The target, a DUF1795 domain-containing protein from Janibacter: MTQISYPSEVVPGPPRMTLDMPEGWTQVWAPDTLIAIRDGAQGADHFLANVVVRFYQRLAPFGPDEIHAELGEYVAQRREGTLGVLKHQEVGGREFVGADLAFVDGEAGTVGQVHWFTAQKSNDVLDVVQITGSYAGARKETDYGTIDGVVDSLRINP

The starting design, a 90-residue minibinder: SKRYWFKLGMLARLTKEQREKVEKEFGLSDLDDVVKEALRRLEERGVKDLSKYLIRADVDDGEVYYYAVELPDPFDDDYEDSKVLFVIRR

Computed backbone of the complex, before any changes:
């Protein structure tokens, strides 16, 4: 008998990822994510800053223009949605494309987000890693820099 | 007869050689062509995100029948919930 595993050469899994979690934050479960972390502050009835990482496949093209257009559709379906300008950065040797956005949620009030995407060709599709930071609009000056530091710490297949 | 489901995005990440290994493991055939046809037809339908799409393979008496199927959402792990979008094989 021979041991077999997942992932394998036959059935590859998602990439290995690491992320630095801020002090006082906790890892949580969230649907459709590989990683979800959230501010651990007490007081469960207010919007807590969080970062989530998703991994999925899609068809080409998914360059900067497609990314910005899809975020535009996302905010258009939201109350008072606004989309920032397209931006670029390198994280762990990979180019990420993203934008800031904001909208109003009935329960949370103003929510700000930053979305960052990297796409890599994998045979017949693109593998996409999307990291999204979310924060209460009123806490932007407190939480945005923390979220930016978490995004900068992301490593894929280190 | 046997029925298998595969996440389309996962199959689409495989090389032709890896798809051939899946064929041997599950008694399938022509998987490379099937995956490429499914992607083409989904693209024609305006699908971009592959997360809720599967290939269903029904193996009956040495013959393989392929379908593109759609889950209600990408994290439904009861693949019997899927609905046939179209027949791929042929």
């Amino acid at each position: 008998m021979t041991q077999i595993s997942y992932p394998s050469e036959v059935v590859p899994g998602p990439p290995r990822m690491t992320l630095d979690m801020p002090e006082g934050w906790t890892q949580v479960w969230a649907p459709d994510t590989l990683i979800a972390i959230r501010d651990g502050a007490q007081g469960a009835d207010h919007f807590l800053a969080n970062v989530v990482v998703r991994f999925y496949q899609r068809l080409a093209p998914f360059g900067p223009d497609e990314i910005h257009a899809e975020l535009g559709e996302y905010v258009a379906q939201r109350r008072e949605g606004t989309l920032g300008v397209l931006k670029h950065q390198e994280v762990g040797g990979r180019e990420f494309v993203g934008a800031d956005l904001a909208f109003v949620d009935g329960e949370a009030g103003t929510v700000g987000q930053v979305h960052w995407f990297t796409a890599q060709k994998s045979n017949d599709v693109l593998d996409v890693v999307q990291i999204t930071g979310s924060y209460a609009g009123a806490r932007k000056e407190t939480d945005y820099g923390t979220i930016d530091g978490v995004v900068d710490s992301l490593r894929i297949n280190p | 007869s046997k029925r298998y489901w595969f996440k389309l995005g996962m199959l689409a990440r495989l090389t032709k050689e890896q798809r051939e290994k899946v064929e041997k493991e599950f008694g399938l055939s022509d998987l490379d062509d099937v995956v490429k046809e499914a992607l083409r037809r989904l693209e024609e339908r305006g699908v971009k995100d592959l997360s809720k799409y599967l290939i269903r393979a029904d193996v009956d008496d040495g013959e393989v029948y392929y379908y593109a199927v759609e889950l209600p959402d990408p994290f439904d792990d009861d693949y019997e919930d899927s609905k046939v979008l179209f027949v791929i094989r042929r």

The site combined target strand residues, including Q57, V125 and D127, with loops carrying E9 to G13, P31 and D32, L59, and N123 and D124. It offered acidic side chains, small hydrophobic patches and backbone groups available for hydrogen bonding.

From the binder's first helix, R13 formed a salt bridge with target D127, lay against Q57 and hydrogen-bonded to G13 and N123. In the second helix, binder R19 and K21 paired with target D124 and E9, respectively. The third helix rested on target L59, D124 and V125, and in the following loop binder K48 and L50 made main-chain hydrogen bonds with target L59 and Q57.

All structures and binding effects described here were computed, and none was measured. Each design was built from the working design, meaning the best one up to that point, and compared with it.

## Design 1: R19W + E43R

Binder R19, in the second helix, formed a salt bridge with target D124, while E43, in the third, lay against target L59. With R19W + E43R, predicted affinity was far lower. The binder could not be placed reliably on the target, so its new contacts were unknown. Tryptophan cannot replace arginine's positive charge, which may have mattered, but the two changes were not separated.

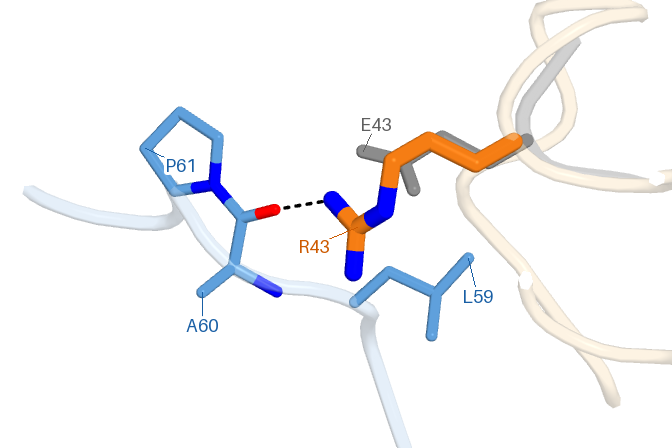
E43R near target L59, A60 and P61, with the old side chain gray, the new one orange and target residues blue, as in all the close-ups. Each close-up shows one of several predicted models, with close polar atoms joined by dashes; the text follows the consensus of the predictions, so the two can differ.

## Design 2: R19Y

R19Y alone replaced the binder arginine that paired with target D124. The change was predicted to weaken binding greatly, and no dependable model of the complex emerged. Tyrosine can donate a hydrogen bond, but its rigid, neutral ring was probably a poor substitute for a flexible cation beside an aspartate.

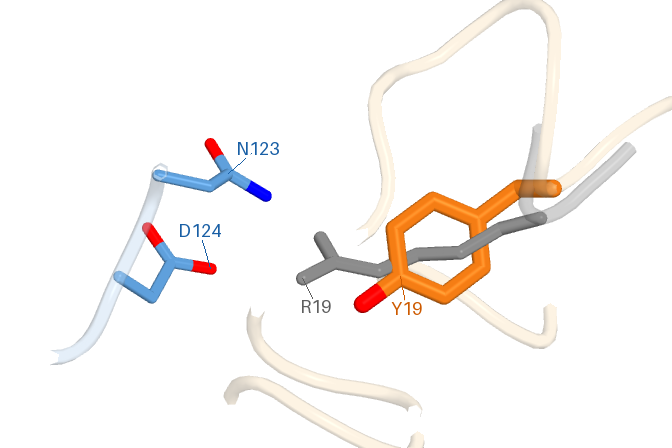
R19Y beside target N123 and D124.

## Design 3: L14N

In the loop after the binder's first helix, L14 sat against target P12. L14N was computed to be unfavorable. The asparagine only grazed target V10, P12 and N123, although binder K21 gained packing against target E9. A proline ring offers a nonpolar face, and an amide of about leucine's size probably covered it less well.

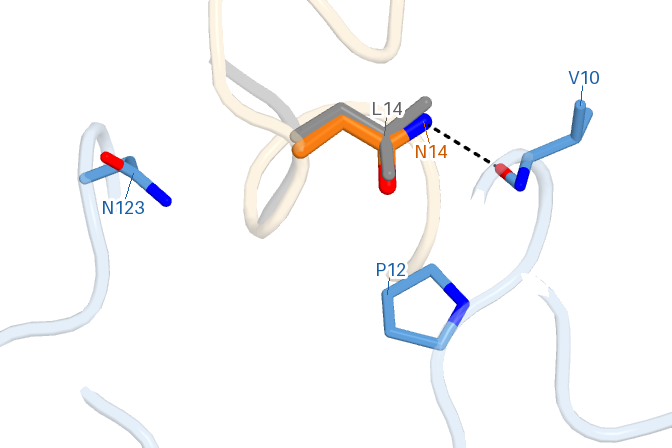
L14N with target V10, P12 and N123.

## Design 4: L39W

Binder L39, in the third helix, touched target L59, D124 and V125. L39W kept the position hydrophobic while enlarging it, and predicted affinity fell steeply. The modelled arrangement was too uncertain to show new contacts. A plausible explanation was that the space beside target L59 and V125 accommodated a leucine but had no room for an indole ring.

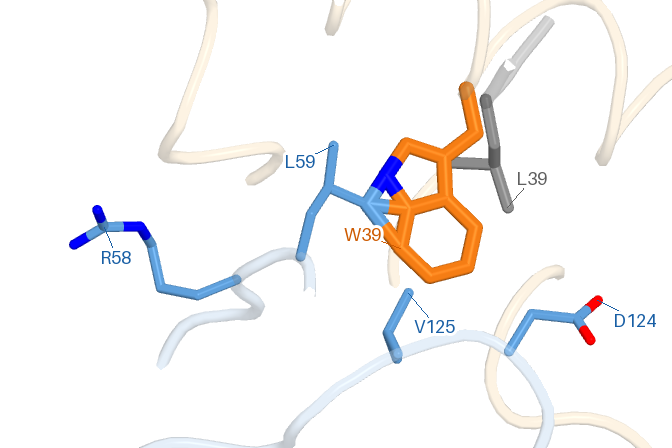
L39W among target R58, L59, D124 and V125.

## Design 5: A12H

A12, in the binder's first helix, shared a main-chain hydrogen bond with target D124 and rested against V125. A12H was computed to be highly unfavorable, and it left the binder without a well-defined placement. A bond between two backbones requires a close approach, which the histidine ring may have obstructed.

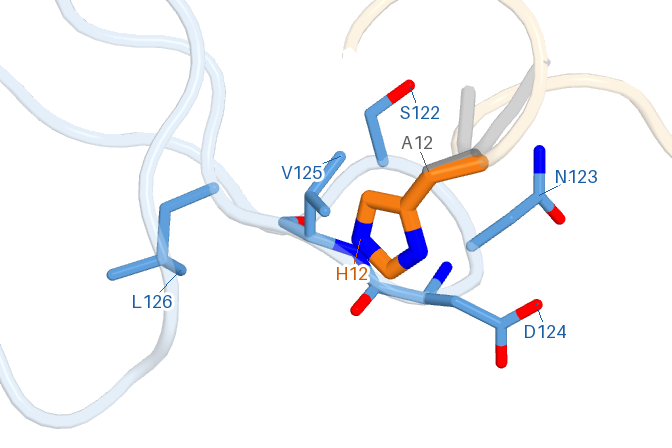
A12H laid onto the earlier design's pose, with target S122, N123, D124, V125 and L126.

## Design 6: V22K

V22K put a charge on the binder's second helix, where valine had only brushed target V10. Predicted affinity was essentially unchanged, and the change was not kept. Lysine made the same glancing contact, suggesting that this position lay too near the edge of the interface for either side chain to contribute much.

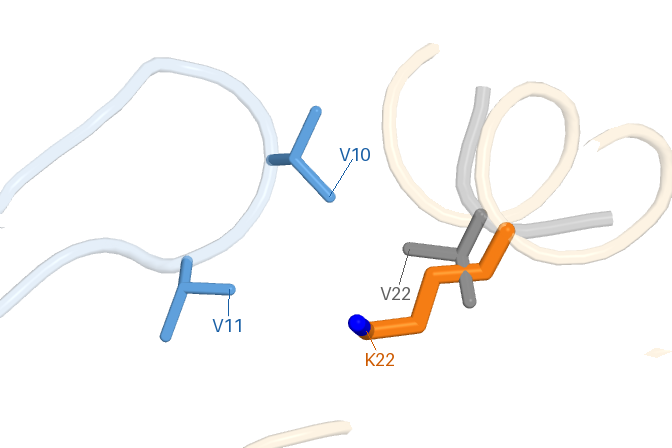
V22K near target V10 and V11.

## Design 7: T15S + Q18Y

Binder T15, in a loop, made only faint contact with target N123, whereas Q18, in the second helix, hydrogen-bonded to the backbone of target E9. T15S + Q18Y was predicted to weaken binding. No trustworthy geometry was available for the new residues. Tyrosine may have been unable to reproduce the glutamine's hydrogen bond, though a cost from the serine could not be excluded.

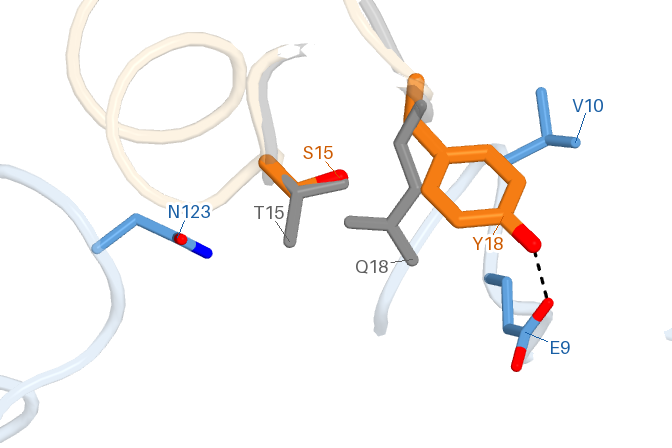
T15S + Q18Y with target E9, V10 and N123.

## Design 8: M10N + F75E

M10, in the binder's first helix, lightly touched target P12 and Q57, and binder loop residue F75 lay against target P31 and D32. M10N + F75E was computed to be about neutral, so the starting sequence remained the working design. N10 still skimmed target Q57, and E75 kept the packing against P31. Unless the two effects cancelled, neither of the original hydrophobic side chains seemed to contribute much.

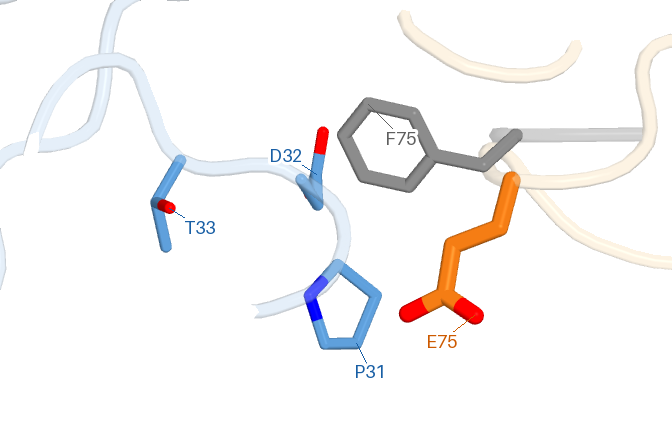
F75E beside target P31, D32 and T33.

## Design 9: Y4H + F75S

Y4H + F75S changed a tyrosine in the binder's first strand, which had no consistent contact with the target, along with the phenylalanine that lay on target P31 and D32. Predicted affinity was higher, and this became the working design.

H4 also had no consistent partner on the target, and S75 scarcely reached P31 and D32, so the contacts did not explain the gain. A small polar residue may have suited the loop, or histidine may have acted through the binder's own fold, but neither change was tried alone.

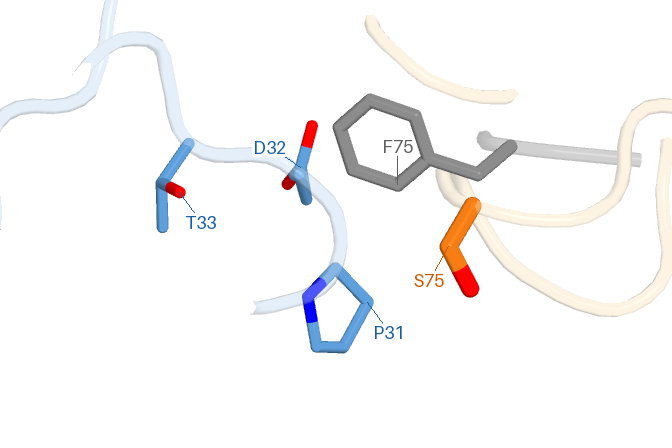
F75S beside target P31, D32 and T33.

## Design 10: R19Y

R19Y was now made in the binder carrying H4 and S75, where R19 still formed its salt bridge with target D124. Once again, predicted affinity was much lower. This time the contacts could be read, and Y19 made only marginal contact with target N123.

Elsewhere, binder K36 traded its packing on target D124 for a salt bridge, a backbone hydrogen bond to target N123 passed from binder R13 to A12, and binder Q18 lost its bond to target E9. The substitute salt bridge evidently did not compensate, suggesting that R19 helped to align the surrounding contacts as well as supplying a charge.

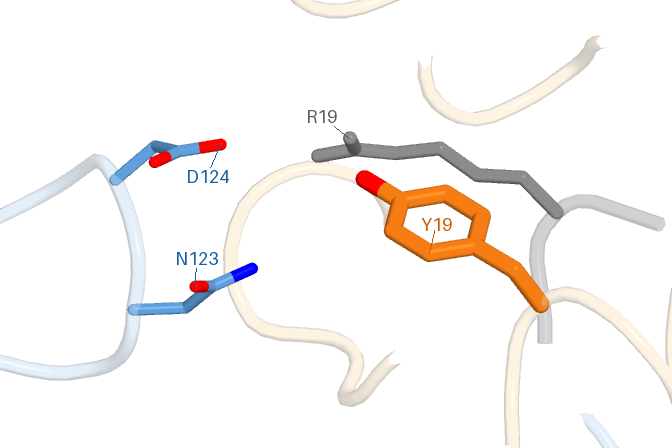
R19Y with target N123 and D124.

## Design 11: A12I + D49E

Binder A12 bonded to the backbone of target D124 and touched V125, while binder loop residue D49 lay at the fringe of target Y56, Q57 and R58. A12I + D49E was predicted to weaken binding severely. The complex could not be modelled with confidence. Crowding by the branched isoleucine would have agreed with the result for A12H, but the share due to D49E remained unknown.

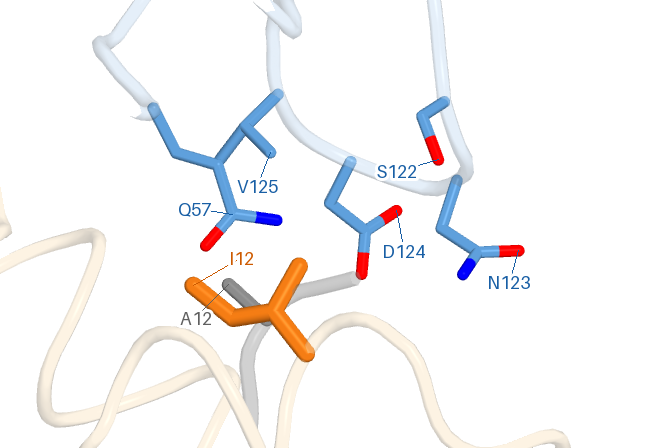
A12I with target Q57, S122, N123, D124 and V125.

## Design 12: A12H + L39K

In the working design, binder A12 and L39 both contacted target D124 and V125, from the first and third helices respectively. A12H + L39K was computed to be strongly unfavorable, and no reliable binding arrangement was found. Burying a lysine beside a valine could be costly. However, A12H alone had already caused a large predicted loss, so this design said little about L39K itself.

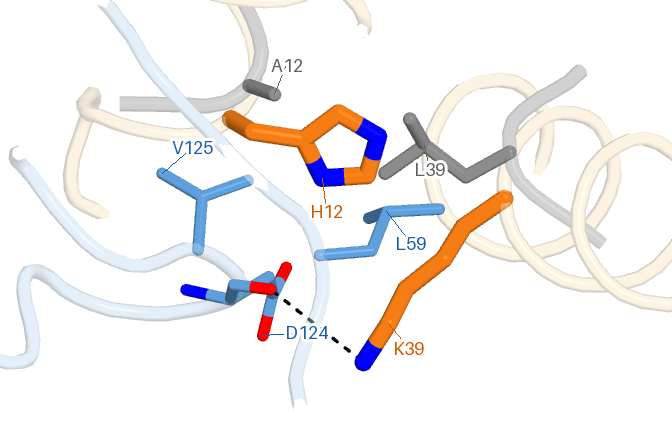
A12H + L39K near target L59, D124 and V125.

## Design 13: A12G

A12G removed the methyl group from the binder alanine that rested on target V125 and bonded through its backbone to D124. This was predicted to strengthen binding, and G12 joined H4 and S75 in the working design.

Glycine kept the main-chain hydrogen bond and gave up the packing against target V125. Although glycine usually costs a helix some stability, here it may have let the two backbones meet more comfortably. That reading also fitted the large predicted losses in every design with histidine or isoleucine at this position.

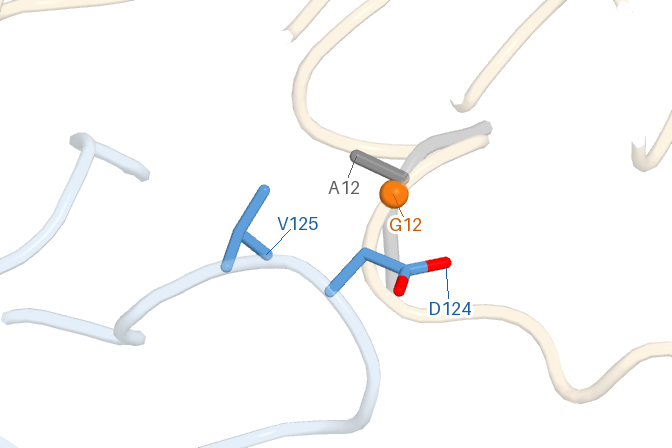
A12G next to target D124 and V125.

## Design 14: L50M

Binder loop residue L50 shared a main-chain hydrogen bond with target Q57 and nestled against Q57, R58, L59 and V125. With L50M, predicted affinity was lower.

Methionine touched the same target residues, but the backbone bond to Q57 disappeared, as did the one between binder K48 and target L59. A new salt bridge from binder D49 to target R58 did not make up the difference. Leucine's branched shape probably held the loop in position for backbone pairing better than the longer, more flexible methionine did.

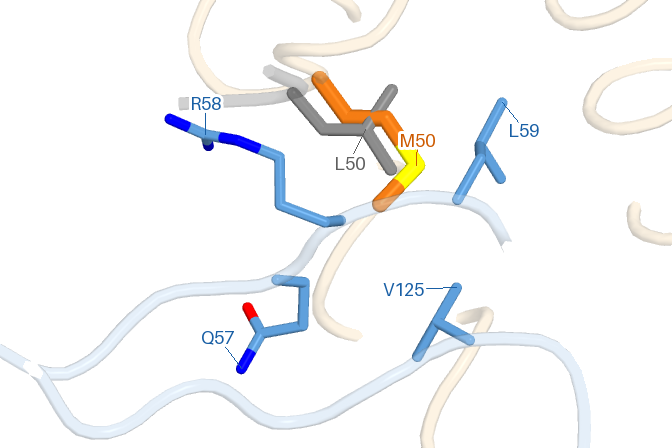
L50M among target Q57, R58, L59 and V125.

## Design 15: G9F + L50Q

G9, in the binder's first helix, lay just within reach of target Q57 and V125, part of the same patch that binder L50 covered. G9F + L50Q was computed to be very unfavorable.

The binder shifted on the target. F9 pressed against target Q57 and L59, while Q50 lay on target Y56 and hydrogen-bonded to the backbone of Q57. Binder K48 again lost its main-chain bond to target L59. The added ring may have displaced the loop, the polar glutamine may have suited the hydrophobic patch poorly, or both.

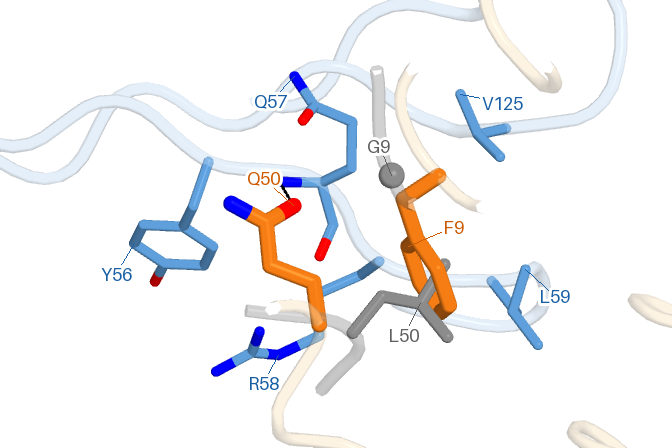
G9F + L50Q with target Y56, Q57, R58, L59 and V125.

## What the target favored

The best design carried Y4H + A12G + F75S. Its interface was modelled with confidence, and its predicted affinity was far higher than that of the starting design.

Its sequence: SKRHWFKLGMLGRLTKEQREKVEKEFGLSDLDDVVKEALRRLEERGVKDLSKYLIRADVDDGEVYYYAVELPDPSDDDYEDSKVLFVIRR

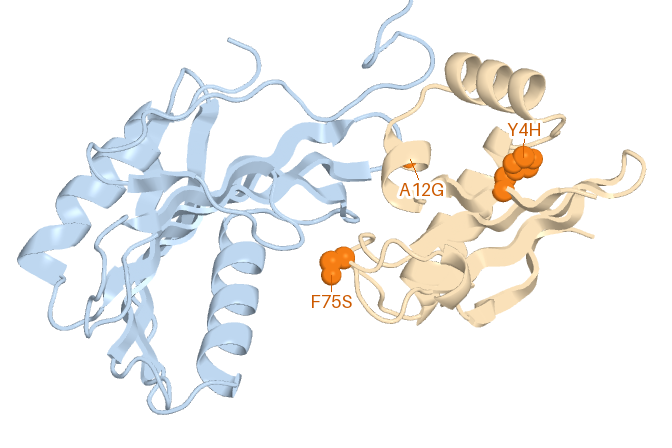
The whole final complex, with the target pale blue, the binder pale orange and the side chains that differ from the start as orange spheres.

The predictions favored close backbone pairing in two places: binder position 12 with target D124, and binder K48 and L50 with target L59 and Q57. Glycine did best at position 12, and leucine at position 50. Around these bonds, binder R13, R19 and K21 met the target's acidic D127, D124 and E9, although only R19 was tested. Leucine was also preferred to asparagine at binder position 14, against target P12, and to tryptophan at position 39, against target L59 and V125. Binder Q18 added a hydrogen bond to target E9, while positions 22 and 75 accepted polar residues.

The changes to avoid, by these predictions, were added bulk at binder positions 12 and 39, an aromatic ring in place of R19, a polar residue in place of L14, and any replacement for L50 that disturbed the loop's backbone hydrogen bonds.